# Nanobody substitutions against a bacterial nucleotidyl transferase domain

The surface covered by this nanobody combines a helix face, a neighbouring strand and the loops flanking them. It belongs to a bacterial polymerase nucleotidyl transferase domain-containing protein.

Target sequence: MSKQKILEQLKKYKEQNSFKYGINALGIFGSVARGQEKPDSDIDIFVKTETPNPFLAVHIKEDLEKLFLTHVDIVRIRENMSTYLKNRIDQEGIYVR

Starting nanobody: QVQLQESGGGLVQPGGSLRLSCAASGFAFSDYDMNWVRQAPGEGREWVSSISANAKEKYYADSVKGRFTIARDNVKNTLYLLMDSLKSDDTAVYYCARFGETFSNRFPSGGSWGQGTQVTVSS

Modelled complex:
Amino acid sequence: MSKQKILEQLKKYKEQNSFKYGINALGIFGSVARGQEKPDSDIDIFVKTETPNPFLAVHIKEDLEKLFLTHVDIVRIRENMSTYLKNRIDQEGIYVR
Amino acid sequence: QVQLQESGGGLVQPGGSLRLSCAASGFAFSDYDMNWVRQAPGEGREWVSSISANAKEKYYADSVKGRFTIARDNVKNTLYLLMDSLKSDDTAVYYCARFGETFSNRFPSGGSWGQGTQVTVSS
């Protein structure tokens, strides 16, 4: 699935589920964001939610794995996250609007 | 090695109060956000409350807002949950947890959890 197709589907997902899961921000990073995805690449997703409830991220991960039919890694954006992950998302992250 | 040990659970009547504590060691406690999670008999785990590393941001599940208060003491490396106006629905094992960075299909991964303390609210 192409980077553009992933972003289109992710934008639709955010629009439909933002209230249900309290999604304030959603996007991709990693190989898909760099345009370097392979057919079996994982999709790296970052999310910011209204509360730090970790089970929201689990539900979002499950929903997106069904949507994209591949493994999805979720990273929740938070103030006290690792500097490495924060810099990766700042440098290569693509938000859906 | 990260260690979290909950205490303060017990049997209490509806409308009663308890204070849970979680002693933390093996990491720089003041650098991490902390959580309370509970599991009622026969149920999945339910997020209860969170507090930021510097204690300035506090979050509560809707089911406990106005009744529970989360707090931390970064000098004593201790997390607290003050529970007031307890109901039978609050009966559960309560776990202290540190955040993971990533999530697996089964639960948040890369985090640390205590062994839990039982809270029982019965008339």
């Amino acid at each position: 699935m192409s980077k553009q197709k992933i972003l289109e589907q992710l934008k639709k997902y955010k629009e439909q589920n933002s209230f249900k899961y309290g999604i304030n921000a959603l996007g991709i990073f990693g190989s898909v964001a760099r345009g370097q995805e392979k057919p079996d690449s994982d999709i790296d997703i970052f999310v910011k939610t209204e509360t730090p409830n970790p089970f929201l991220a689990v539900h979002i991960k499950e929903d997106l794995e069904k949507l994209f039919l591949t493994h999805v890694d979720i990273v929740r954006i938070r103030e006290n996250m690792s500097t490495y992950l924060k810099n990766r998302i700042d440098q290569e992250g693509i938000y859906v609007r | 090695q990260v260690q979290l040990q909950e205490s303060g659970g017990g049997l209490v009547q509806p409308g009663g109060s308890l204070r849970l504590s979680c002693a933390a060691s093996g990491f720089a406690f003041s650098d991490y956000d902390m959580n309370w999670v509970r599991q009622a008999p026969g149920e999945g785990r339910e997020w209860v409350s969170s507090i930021s590393a510097n204690a300035k941001e506090k979050y509560y599940a809707d089911s406990v807002k106005g009744r529970f208060t989360i707090a931390r003491d970064n000098v004593k490396n201790t997390l607290y949950l003050l529970m007031d106006s307890l109901k039978s629905d609050d009966t559960a094992v309560y776990y202290c947890a540190r955040f993971g960075e990533t999530f697996s299909n089964r639960f948040p991964s890369g985090g640390s959890w205590g062994q839990g303390t039982q809270v029982t609210v019965s008339s």

Numbering is sequential along each chain, without an antibody scheme. Initially, the binder's framework residues Val37, Arg45 and Trp47 surround target Phe55, while its Ser50 and Tyr59 rest on target Pro52. CDR1 reaches target Asn80, and CDR3 spans target Pro54, Ile74 and Ser82.

All structures and changes in binding described here are computed, and none has been checked by experiment. Each design is ranked against the best one so far, called the template.

## 1. Ser50 to Pro, Ser104 to Arg, Asn105 to Pro

This design changes Ser50 to Pro, Ser104 to Arg and Asn105 to Pro, and the predicted verdict is strongly destabilizing for binding. In the template, Ser50 lies against target Pro52, while Ser104 and Asn105 graze the target helix. The variant cannot be placed reliably. Proline may distort the backbone at either site, but the substitutions cannot be judged separately.

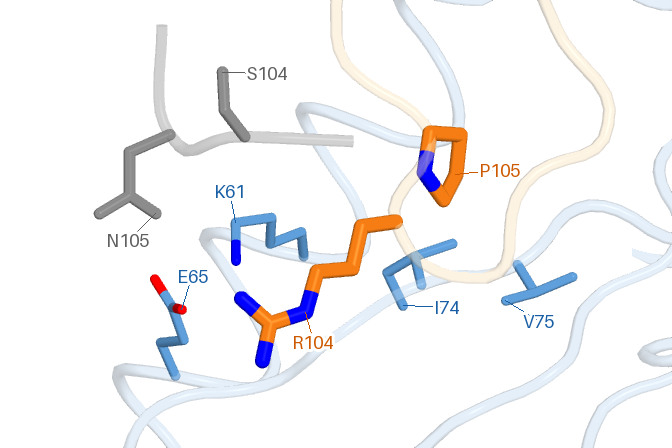
Ser104 to Arg and Asn105 to Pro, laid onto the template's pose, with old side chains gray, new ones orange and target Lys61, Glu65, Ile74 and Val75 blue. These views use one predicted model apiece and draw its polar contacts as dashes; only those that persist from model to model count as bonds in the text.

## 2. Tyr59 to Val

Consider Tyr59 to Val, which is predicted to worsen binding. The CDR2 tyrosine rests on target Pro52, and the variant has no dependable pose. Aromatic rings stack well against proline, and valine is probably too short to substitute. Tyr59 stays.

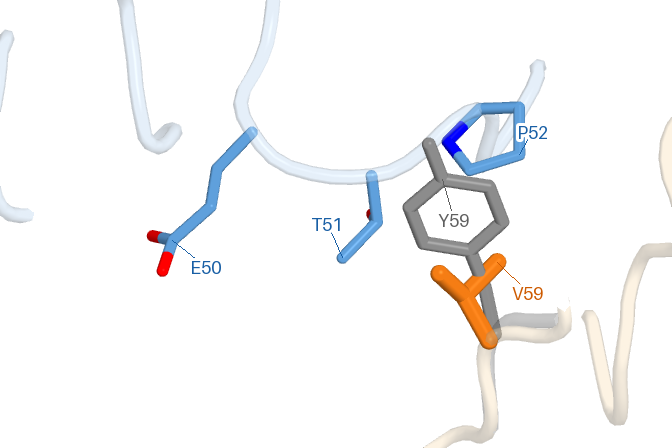
Tyr59 to Val, laid onto the template's pose, beside target Glu50, Thr51 and Pro52.

## 3. Phe107 to Gln

Applied to this binder, Phe107 to Gln is predicted to be about neutral for binding. This CDR3 ring only brushes target Val58, and glutamine finds no lasting partner. Binder Ser50 also loses its contact with target Pro52, suggesting that neither contact contributes much. The template is unchanged.

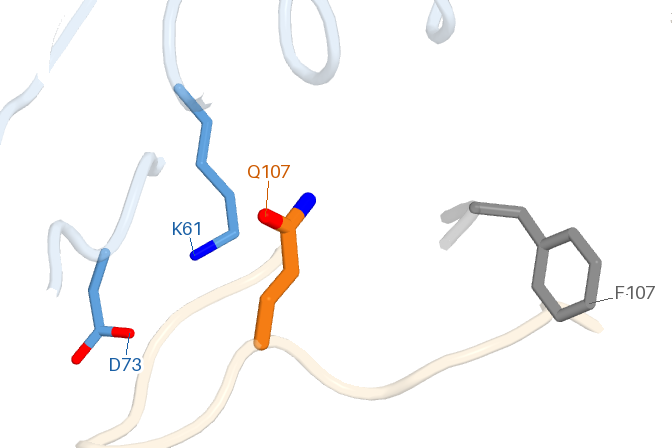
Phe107 to Gln, with the old binder laid onto the new pose, near target Lys61 and Asp73.

## 4. Ser104 to Asp

For Ser104 to Asp, the computed verdict is roughly neutral for binding. The CDR3 serine skims target Val58 and Lys61, and aspartate skims only the lysine, forming no salt bridge. Binder Phe107 gains contact with target Pro54 as binder Val37 and Arg45 leave target Phe55, changes that may offset each other. The substitution is not kept.

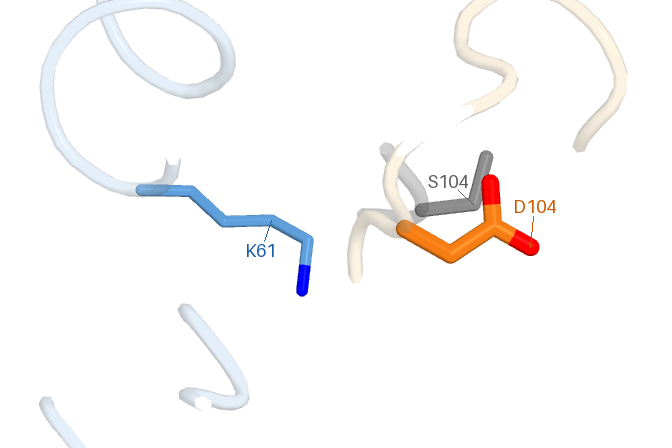
Ser104 to Asp beside target Lys61.

## 5. Phe99 to Arg

Consider Phe99 to Arg, which is expected to worsen binding greatly. At the base of CDR3, Phe99 makes only glancing contact with target Pro52, yet the variant yields no trustworthy pose. The ring may support the loop, or arginine may be unwelcome near target Arg76 and Arg78. Phe99 is retained.

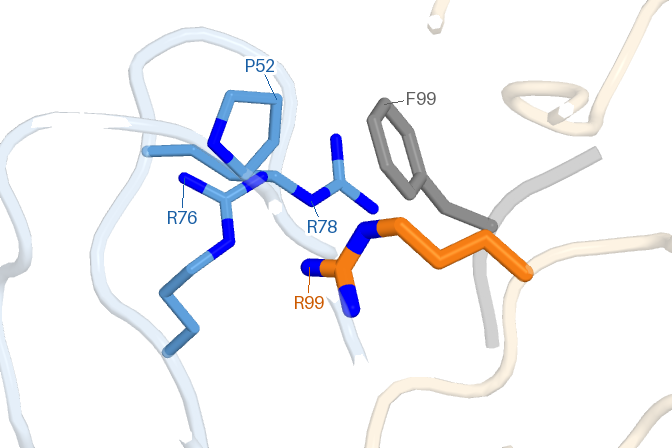
Phe99 to Arg with target Pro52, Arg76 and Arg78.

## 6. Gly100 to Asp, Glu101 to Asp, Gly110 to Leu

Applied together, Gly100 to Asp, Glu101 to Asp and Gly110 to Leu are predicted to benefit binding. Neither CDR3 glycine has a steady partner, whereas Asp100 makes a backbone hydrogen bond to target Arg76, and Leu110 covers the nonpolar target residues Pro54 and Phe55.

Glu101 touches target Ser82 and Leu85 and hydrogen-bonds to the Ser82 backbone. The shorter Asp101 keeps that bond, pairs backbones with target Arg76, forms a salt bridge with target Arg78 and touches target Met81. No single substitution can be credited, and all three enter the template.

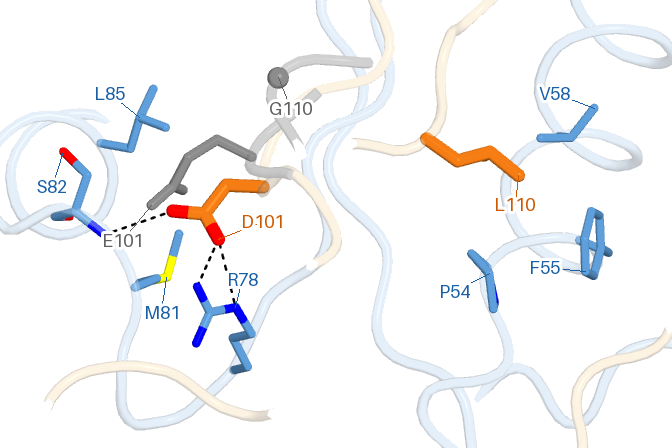
Glu101 to Asp and Gly110 to Leu with target Pro54, Phe55, Arg78, Met81 and Ser82.

## 7. Asp101 to Ser

The change is Asp101 to Ser, and the predicted verdict is destabilizing for binding. Serine preserves the backbone pairing with target Arg76 and touches target Arg78, but gives up the salt bridge and the contacts with target Met81 and Ser82. The carboxylate appears to matter, and Asp101 stays.

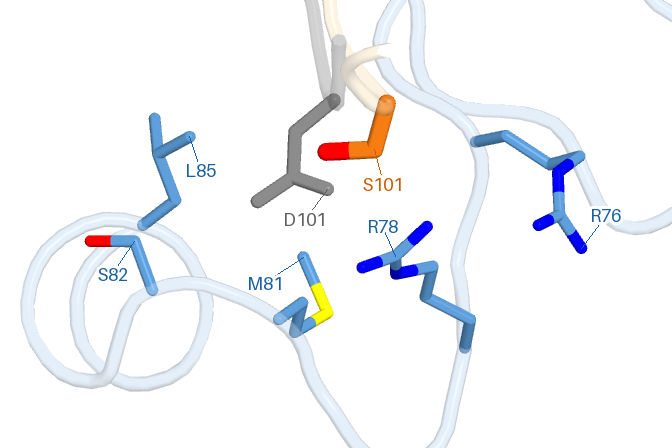
Asp101 to Ser among target Arg76, Arg78, Met81, Ser82 and Leu85.

## 8. Leu110 to Ile

Consider Leu110 to Ile, which weakens modelled binding. Isoleucine fails to hold leucine's contacts with target Pro54 and Phe55. Binder Arg45 also leaves target Phe55, and binder Phe103 leaves target Arg76. Since the isomers are equal in size, branching next to the backbone probably spoils the fit. The template keeps leucine.

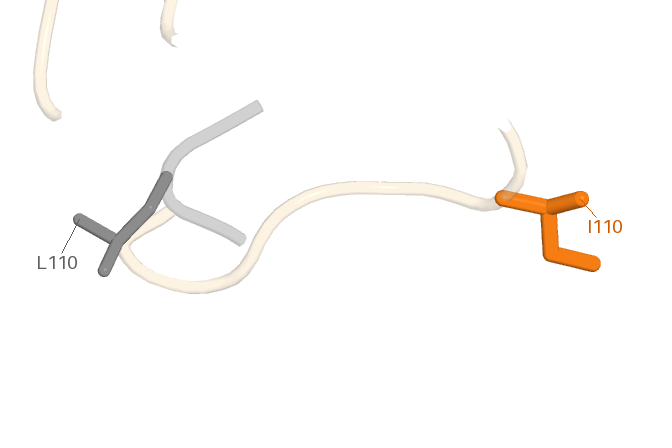
Leu110 to Ile, with the old binder laid onto the new pose and no target residue near enough to draw.

## 9. Asn105 to Gln

Applied to this binder, Asn105 to Gln is predicted to be beneficial for binding. Both amides make only marginal contact with target Lys61 and His71, so local contacts do not explain the gain. Elsewhere, binder Asp33 acquires a hydrogen bond to target Asn80, perhaps through a small repositioning. Gln105 joins the template.

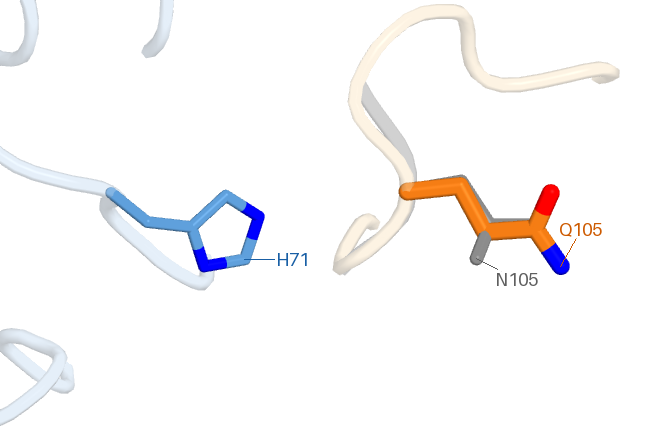
Asn105 to Gln beside target His71.

## 10. Phe103 to Val

For Phe103 to Val, the computed verdict is stabilizing for binding. The ring contacts target Pro54, Ala57 and Arg76, whereas valine sits on target Val58; both pair backbones with target Ile74. Binder Ser104 gains a backbone hydrogen bond to target Lys61, while binder Ser50 loosens from target Pro52. Compact, strand-favoring valine may help CDR3 settle between helix and strand, and it is carried forward.

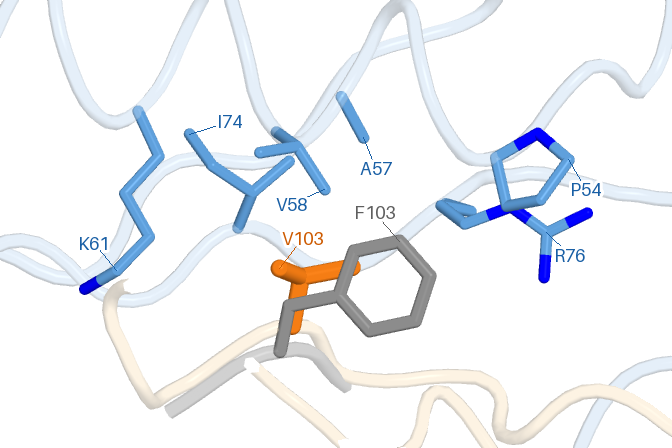
Phe103 to Val with target Pro54, Ala57, Val58, Lys61, Ile74 and Arg76.

## 11. Phe99 to Ile, Asp101 to Tyr, Arg106 to Ser

Consider Phe99 to Ile, Asp101 to Tyr and Arg106 to Ser, which together are predicted to worsen binding sharply. Ile99 still touches target Pro54, but Tyr101 forfeits the salt bridge to target Arg78, and Ser106 the one to target Glu62. These losses plausibly outweigh a new hydrogen bond from binder Ser104 to target Asp73. The template stands.

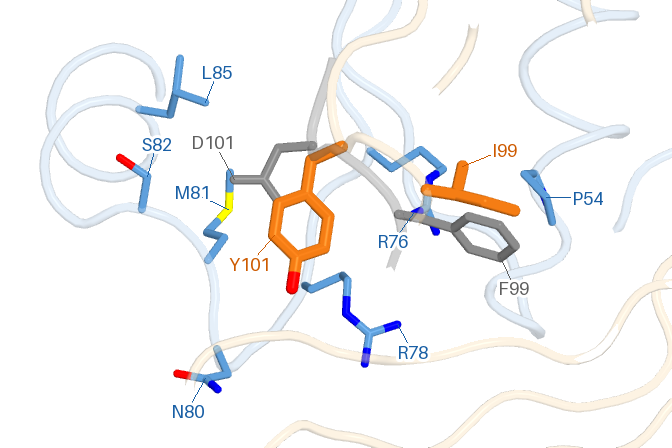
Asp101 to Tyr and Phe99 to Ile with target Pro54, Arg76, Arg78, Met81 and Ser82.

## 12. Tyr59 to Trp, Val103 to Tyr, Ser104 to Trp

Applied together, Tyr59 to Trp, Val103 to Tyr and Ser104 to Trp are predicted to be highly detrimental to binding. Trp59 adds contact with target Thr51, Tyr103 moves from target Val58 to Asp73 and Val75, and Trp104 packs extensively, taking over the backbone pairing with target Ile74.

The pose shifts, and binder Asp31, Asp33 and Asp100 lose their links to target Asn80, Arg78 and Arg76, respectively. Added bulk seems to gain packing at the expense of polar anchors. None of the substitutions is kept.

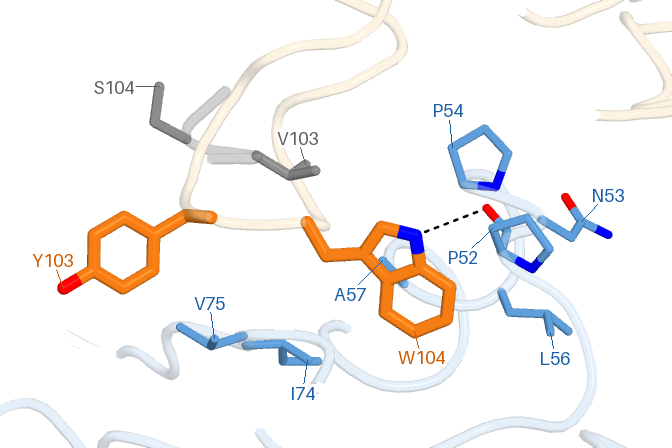
Ser104 to Trp and Val103 to Tyr, with the old binder laid onto the new pose, near target Pro52, Pro54, Ala57, Ile74 and Val75.

## 13. Asp101 to Asn

The change is Asp101 to Asn, with a predicted verdict of destabilizing for binding. Asparagine keeps the contacts with target Arg76 and Met81 but loses those with target Arg78, Ser82 and Leu85. Its shape closely resembles aspartate's, so this result, like the serine variant, points to the negative charge. Asp101 remains.

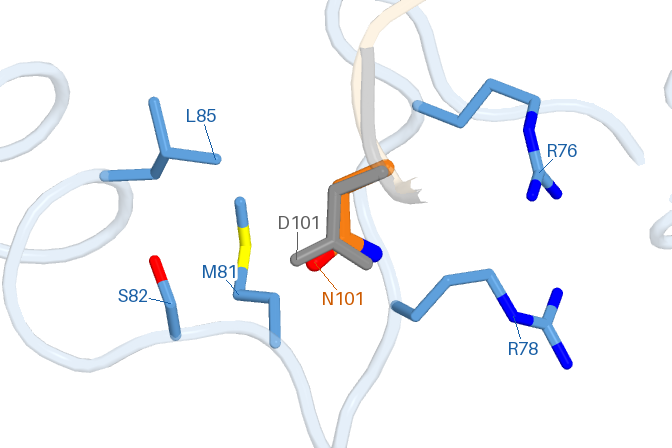
Asp101 to Asn among target Arg76, Arg78, Met81, Ser82 and Leu85.

## 14. Tyr32 to Glu, Asp33 to Tyr, Ala53 to Tyr

Consider Tyr32 to Glu, Asp33 to Tyr and Ala53 to Tyr, which greatly weaken computed binding. In CDR1, Asp33 forms a salt bridge with target Arg78 and a hydrogen bond to target Asn80, while Tyr33 merely leans on target Pro52 and Arg78. Position 32 stays peripheral, and Tyr53 in CDR2 settles against target Asn80. Binder Trp47 and Leu110 also lose some packing. Removal of the Asp33 charge is a likely but unisolated cause, and the template is retained.

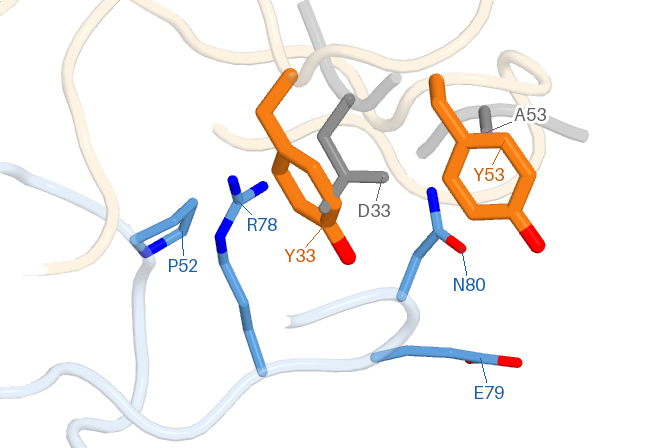
Asp33 to Tyr and Ala53 to Tyr with target Pro52, Arg78, Glu79 and Asn80.

## 15. Ser50 to Lys

Applied to this binder, Ser50 to Lys is predicted to be strongly detrimental to binding. Lysine contacts target Pro52 more fully than serine does, but brings a positive charge close to target Arg78. Repulsion probably outweighs both this packing and a new hydrogen bond from binder Ser104 to target Asp73. Ser50 stays.

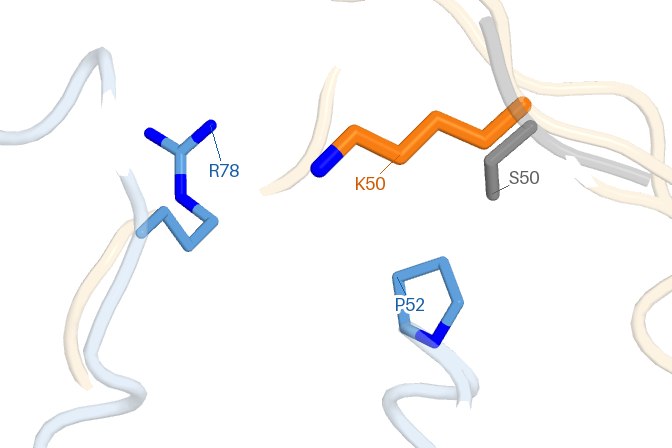
Ser50 to Lys with target Pro52 and Arg78.

## 16. Asp100 to Leu, Val103 to Phe, Ser104 to Thr

For Asp100 to Leu, Val103 to Phe and Ser104 to Thr, the computed verdict is strongly destabilizing for binding. Leu100 loses the hydrogen bond to target Arg76, and Thr104 loses those to target Lys61 and His71. Phe103 trades target Val58 for Pro54 and Ala57, and binder Leu110 lifts off target Pro54 and Phe55. Design 10 suggests that phenylalanine accounts for part of the decline. The template is unchanged.

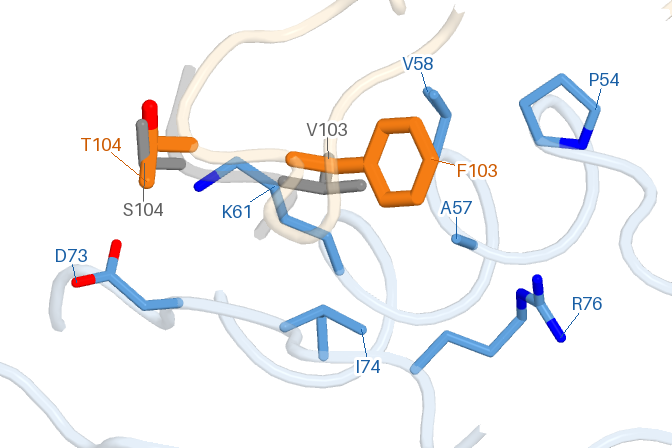
Val103 to Phe and Ser104 to Thr with target Pro54, Ala57, Val58, Lys61, Asp73 and Ile74.

## 17. Asp33 to Ser, Ser50 to Pro, Phe99 to Tyr

Consider Asp33 to Ser, Ser50 to Pro and Phe99 to Tyr, which are expected to worsen binding greatly. In the template, Asp33 engages target Arg78 and Asn80, Ser50 grazes target Pro52, and Phe99 rests on target Pro54. The variant's placement is too uncertain to assign contacts. Pro50 also appears in design 1, making it a suspect, though never tested alone. These substitutions are not adopted.

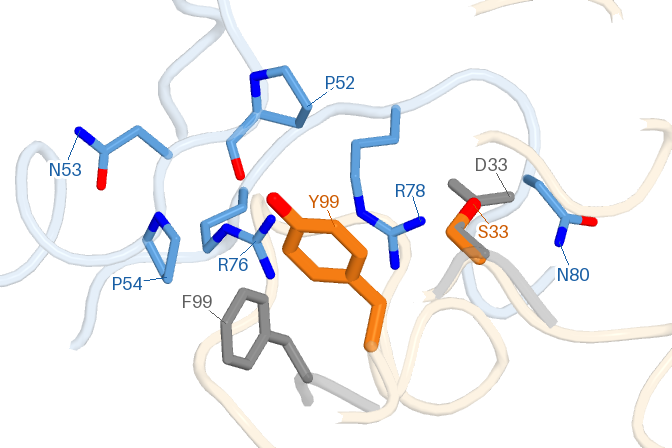
Phe99 to Tyr and Asp33 to Ser, laid onto the template's pose, near target Pro52, Pro54, Arg76, Arg78 and Asn80.

## The top-ranked design and the target's preferences

Design 10 is the best overall, with predicted binding far better than the start and a confidently modelled interface. It carries Gly100 to Asp, Glu101 to Asp, Phe103 to Val, Asn105 to Gln and Gly110 to Leu.

Final nanobody: QVQLQESGGGLVQPGGSLRLSCAASGFAFSDYDMNWVRQAPGEGREWVSSISANAKEKYYADSVKGRFTIARDNVKNTLYLLMDSLKSDDTAVYYCARFDDTVSQRFPSLGSWGQGTQVTVSS

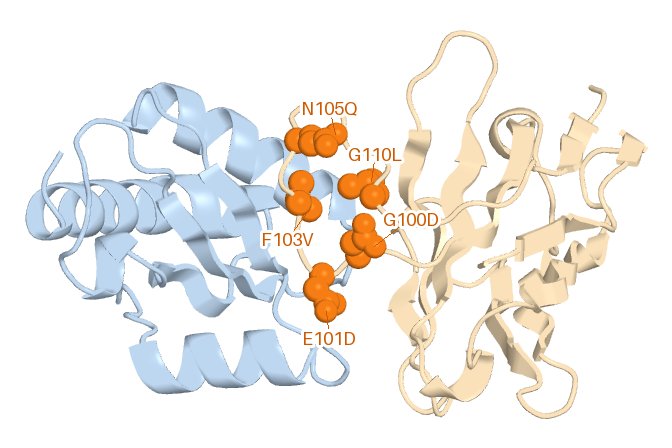
The whole final complex, with the target pale blue, the binder pale orange and side chains that differ from the start as orange spheres.

The predictions favor negative charge around target Arg78, supplied by binder Asp33 and Asp101, with the clearest evidence at position 101. They also favor a CDR3 lying along the target strand, where Asp100 and Asp101 hydrogen-bond to target Arg76 and a compact Val103 pairs with target Ile74. Binder Ser104 and Arg106 tie the loop to target Lys61 and Glu62, and glutamine is preferred to asparagine at 105 for unclear reasons. The nonpolar patch of target Pro52, Pro54 and Phe55 suits aromatic side chains at binder positions 47, 59 and 99, and leucine at 110.

The same predictions argue against positive charge at binder positions 50 or 99, a neutral residue at 101, valine at 59 and isoleucine at 110. More tentatively, because the evidence comes from combined substitutions, they disfavor proline at 50 and bulky aromatics together at 103 and 104.